The target is invasion associated locus B (IalB) protein from Hyphomicrobiales.

Target sequence: MKSSVIAACAIFLTSCAVAQAQPVKLNSFGAWGVYSYKNDGRDTCYILSIPTTMKPDHVDHGDNFFLVAPPPRSSSGYVPQAIMGYDLEPGSTLTATVGDKAFTLAPQGRAAWTRREVRDAELVAAMKAGATMTLNARSRRGTETIYSFSLKGMTAALKGAARCAR

Starting binder: MKPIFIFIFYQYLRDFQRENDDNGNSAILQIFLEHLIYVFLQLLASDDLSEEEKVEEFEEFYDEEEEEYESMIEAEKE

All structures and effects on binding described here are computational predictions, not measurements.

## Variant 1: D15→N, E52→K, V55→K

Binder D15 grazes target P71 and P72, E52 hydrogen-bonds to target Q22, and V55 brushes target Y37 and N39. Mutating them is predicted to roughly preserve the starting affinity. N15 packs on P72 and K55 hydrogen-bonds to N39, but K52 lets go of Q22 and binder E59 loses N39, so gains and losses may cancel.

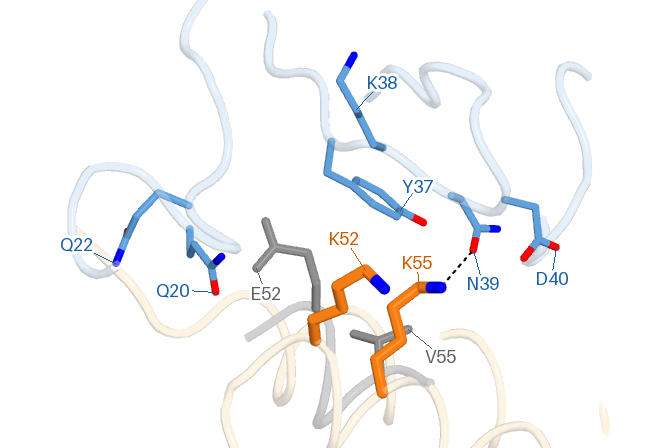
V55→K and E52→K near target Q22, Y37 and N39, with old side chains gray, new ones orange and target residues blue. Only one of the repeated predictions is pictured each time, with dashes for its possible hydrogen bonds; the text counts only contacts that most of the models share.

## Variant 2: Q17→S, E52→Y

Binder Q17 and E52 hydrogen-bond to target W113 and Q22, respectively. Given these mutations, the variant is expected to fall far short of the starting design, and it finds no reliable pose. Serine may be too short to reach W113, or tyrosine too bulky beside Q22.

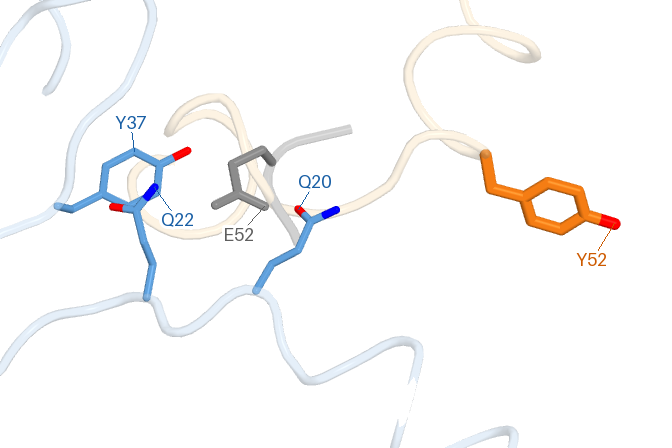
E52→Y laid onto the earlier design's pose, beside target Q20, Q22 and Y37.

## Variant 3: I6→D, E59→K

Binder I6 lightly touches target I83 and R110, while E59 hydrogen-bonds to target N39 close to the like-charged D40. The variant's affinity probably stays level with the start. K59 keeps N39 and forms a salt bridge with D40, but D6 makes no lasting contact and binder F7 shifts off target L48 and F65, perhaps offsetting the better charge match.

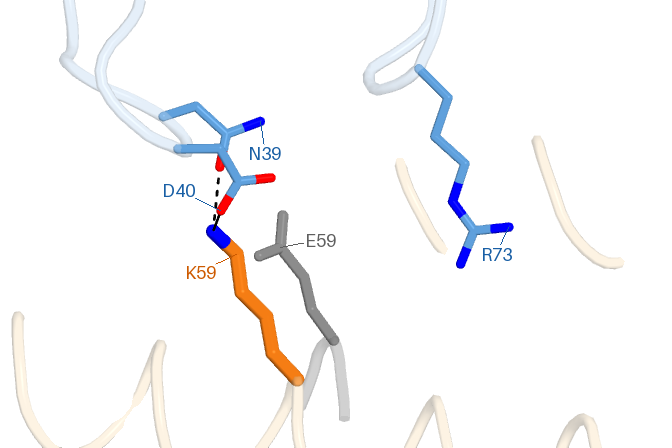
E59→K with target N39, D40 and R73.

## Variant 4: I4→A, Y10→A, V55→Y

Binder I4 rests on target P23, Y37 and Y46. Y10 lies against target R110, A111 and W113, hydrogen-bonding to the R110 backbone, and V55 is peripheral. With these mutations, the modelled hold loosens drastically, leaving no dependable pose. The alanines remove considerable packing surface, a plausible cause, though Y55 could contribute.

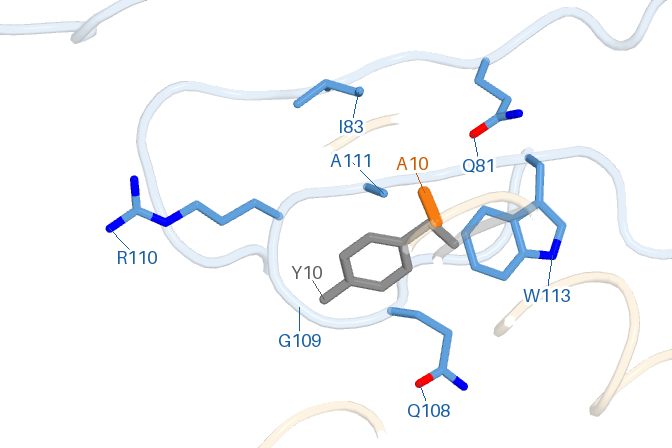
Y10→A among target I83, R110, A111 and W113.

## Variant 5: M1→Q

The binder's first residue only skims target P23. Here the mutation is predicted to be binding-neutral. Q1 makes no persistent contact, and there was probably little to lose.

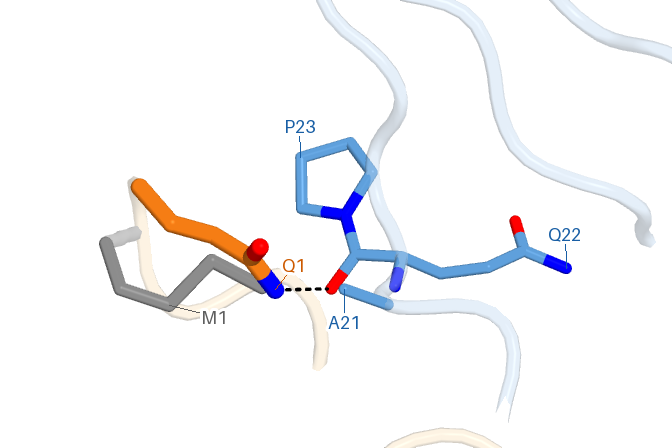
M1→Q beside target A21, Q22 and P23.

## Variant 6: K2→V, R14→E, E59→R

Binder K2 leans on target F65, and E59 hydrogen-bonds to target N39. R14 lies across target V79 and W113 and hydrogen-bonds to Q81. Together, the mutations are predicted to reduce affinity sharply, and the pose becomes uncertain. Position 59 has already accepted a positive charge, so suspicion falls more on the other two, especially the loss of arginine's reach and hydrogen-bond donors at 14.

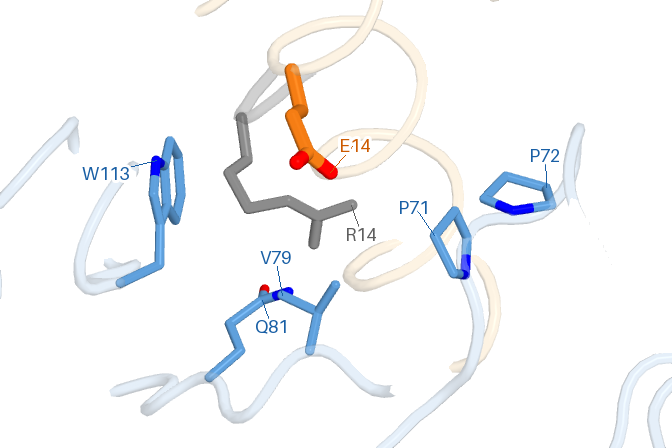
R14→E near target V79, Q81 and W113.

## Variant 7: R14→L, E52→Y

These mutations replace the binder's hydrogen-bond partners for target Q81 and Q22. The variant is expected to bind far more weakly than the start, with no trustworthy pose. Leucine could mimic arginine's nonpolar stem but not its polar tip. However, E52→Y also appeared in variant 2, so either mutation could be responsible.

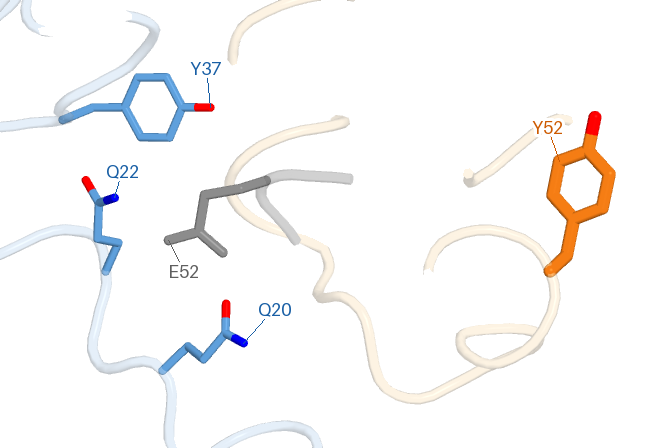
E52→Y superposed on the earlier design's pose, near target Q20, Q22 and Y37.

## Variant 8: Y10→W, V55→T

Binder Y10 hydrogen-bonds to the backbone of target R110, whereas V55 scarcely meets target Y37 and N39. Affinity probably sinks below that of the start, and the pose is unresolved. Threonine is close to valine in size, so the likelier explanation is that tryptophan cannot reproduce tyrosine's fit and hydroxyl placement.

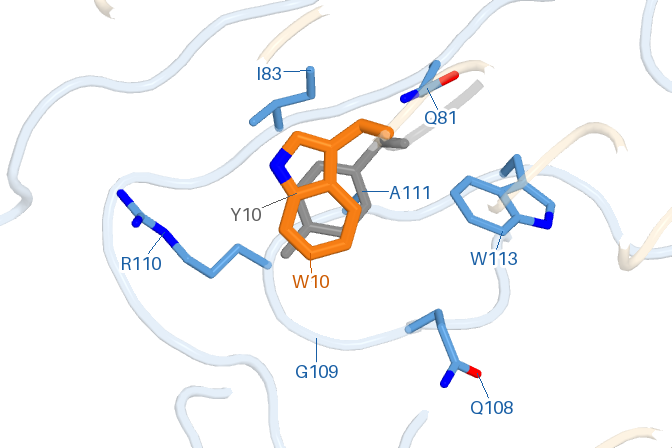
Y10→W with target I83, R110, A111 and W113.

## Variant 9: P3→H, F7→I

Binder P3 has no regular partner, while F7 sits in a hydrophobic patch of target Y46, L48, F65, L67 and I83. With both mutations, the predicted hold tightens, making this the best design so far.

H3 packs on target F65 and D63 and hydrogen-bonds to the latter. I7 touches the patch only lightly, while binder Q11 gains a hydrogen bond to the backbone of target P70. Histidine may add an anchor, or the smaller isoleucine may let the helix settle differently.

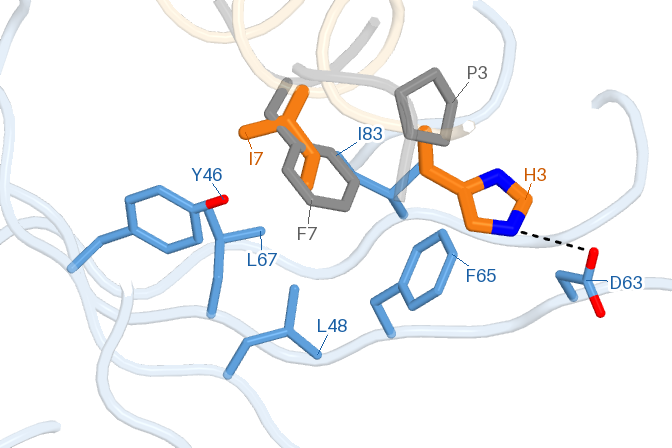
F7→I and P3→H against target Y46, L48, D63, F65, L67 and I83.

## Variant 10: Y62→F, D63→W

Binder Y62 has no stable target contact, and binder D63 forms a salt bridge with target R73. This pair is predicted to hinder binding relative to variant 9. Both new rings pack on R73, and binder E19 and E66 form salt bridges with it, but binder Y12 and Q11 lose their hydrogen bonds to target R73 and P70. The rings may disturb a better polar arrangement.

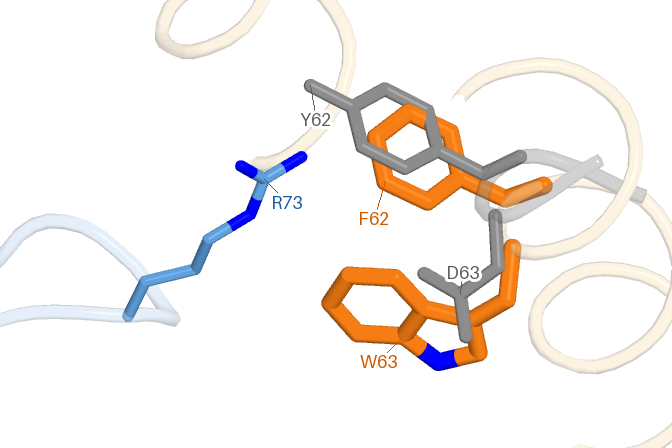
D63→W and Y62→F around target R73.

## Variant 11: M1→Q, D22→K, Q42→E

In variant 9, binder M1 packs on target P23, while D22 and Q42 have no consistent target partners. The mutations are predicted to enhance affinity, and all are carried forward. The contacts do not explain why: Q1 barely reaches target Q22 and P23, K22 and E42 remain unengaged, and binder Q11 loses its bond to target P70.

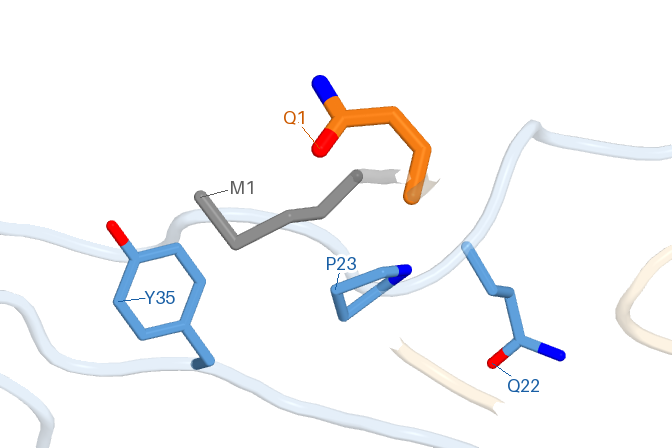
M1→Q near target Q22, P23 and Y35.

## Variant 12: Y10→F, Y12→L, I37→E

Binder Y10 and Y12 hydrogen-bond to the target's R110 backbone and R73, respectively, and I37 grazes target Q108. The variant is expected to fall short of variant 11. F10 and L12 still pack, and E37 hydrogen-bonds to Q108, but both tyrosine hydrogen bonds disappear. This suggests the hydroxyls supply something packing cannot.

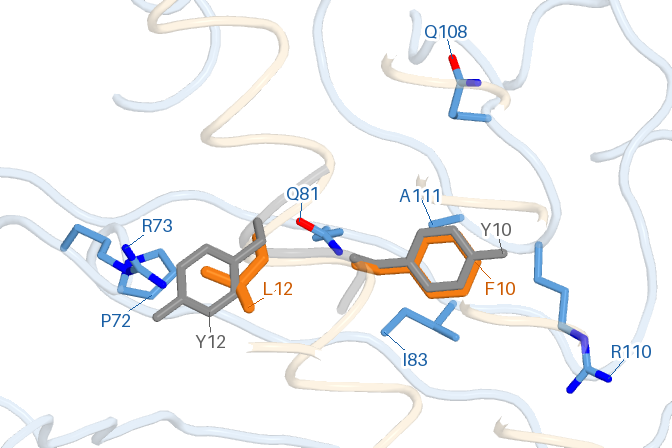
Y10→F and Y12→L with target P72, R73, I83, R110 and A111.

## Variant 13: I4→F

Binder I4 now rests on target P23 and Y37. The variant's affinity probably rises above the best design so far, and F4 is kept. The ring retains both partners and extends to target Q22, while binder Q11 gains a hydrogen bond to target Q81. A broad aromatic face likely covers this proline and tyrosine surface better, despite binder V55 and E59 losing contacts nearby.

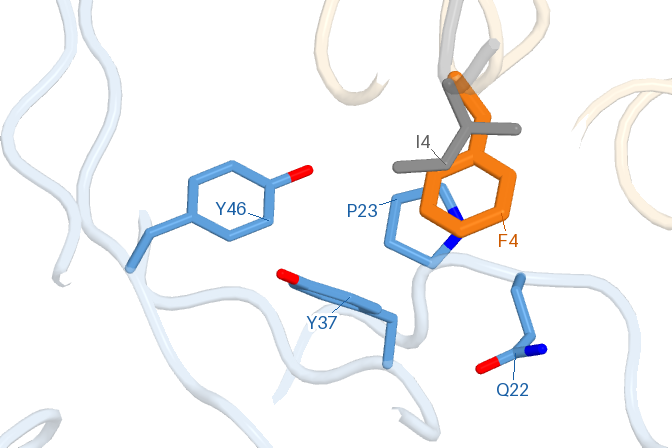
I4→F against target Q22, P23, Y37 and Y46.

## Variant 14: D63→N

This mutation removes the charge from the binder's salt bridge with target R73. The modelled hold stays about the same, and D63 is retained. N63 still hydrogen-bonds to R73, suggesting that a small polar partner suffices.

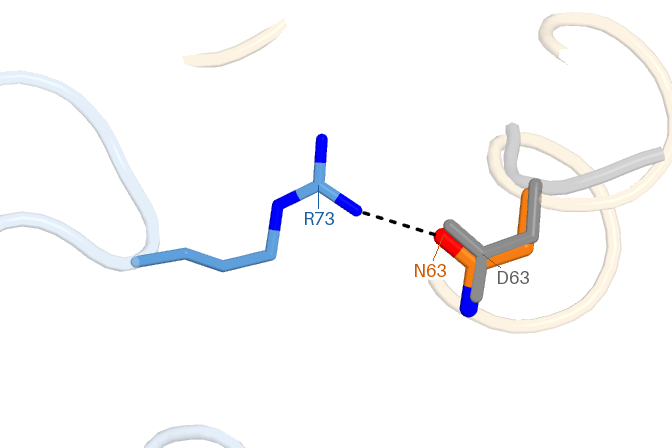
Binder D63→N beside target R73.

## Variant 15: Y12→F, D63→N

Binder Y12 packs on target P72 and R73, and binder D63 pairs with that same arginine. These mutations are predicted to hinder binding relative to variant 13. F12 leaves both partners and only brushes target N39, while N63 loses R73. Since D63→N alone was neutral, Y12→F is implicated, at least in this combination. Its hydroxyl may help position the ring.

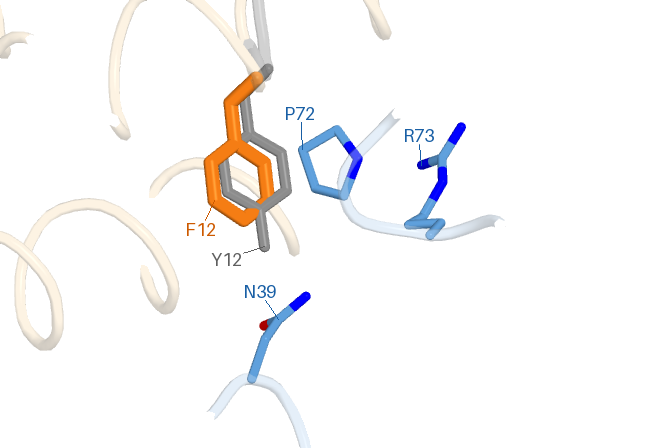
Y12→F with target N39, P72 and R73.

## The overall best design

Variant 13 is the best overall, carrying M1→Q, P3→H, I4→F, F7→I, D22→K and Q42→E. It has a confidently modelled interface and is predicted to bind far better than the start.

Final binder: QKHFFIIIFYQYLRDFQRENDKNGNSAILQIFLEHLIYVFLELLASDDLSEEEKVEEFEEFYDEEEEEYESMIEAEKE

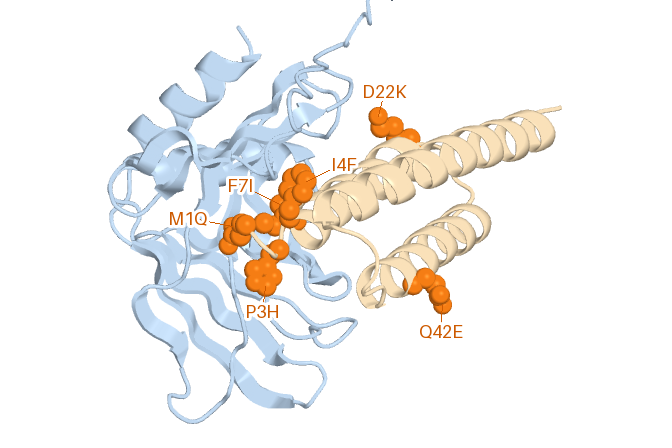
The final complex, with the target pale blue, the binder pale orange and side chains that differ from the start as orange spheres.

## What the target wants

The predictions favor an interface carried mainly by the binder's first helix. The clearest preference is phenylalanine at 4, over target P23 and Y37. Histidine at 3, against target D63 and F65, is favored together with isoleucine at 7, near target I83.

They also favor keeping binder Y10 at the target's R110 backbone, Y12 on target P72 and R73, and R14 across target V79, Q81 and W113. Binder Q17 and R18 add polar contacts to target W113, T114 and D120, although R18 was never varied. On the third helix, aspartate or asparagine at 63 suits target R73.

Replacing Y10, Y12 or R14, or placing large aromatics at binder positions 52 or 63, looks best avoided. Each accompanied weaker predicted binding, though always alongside other mutations.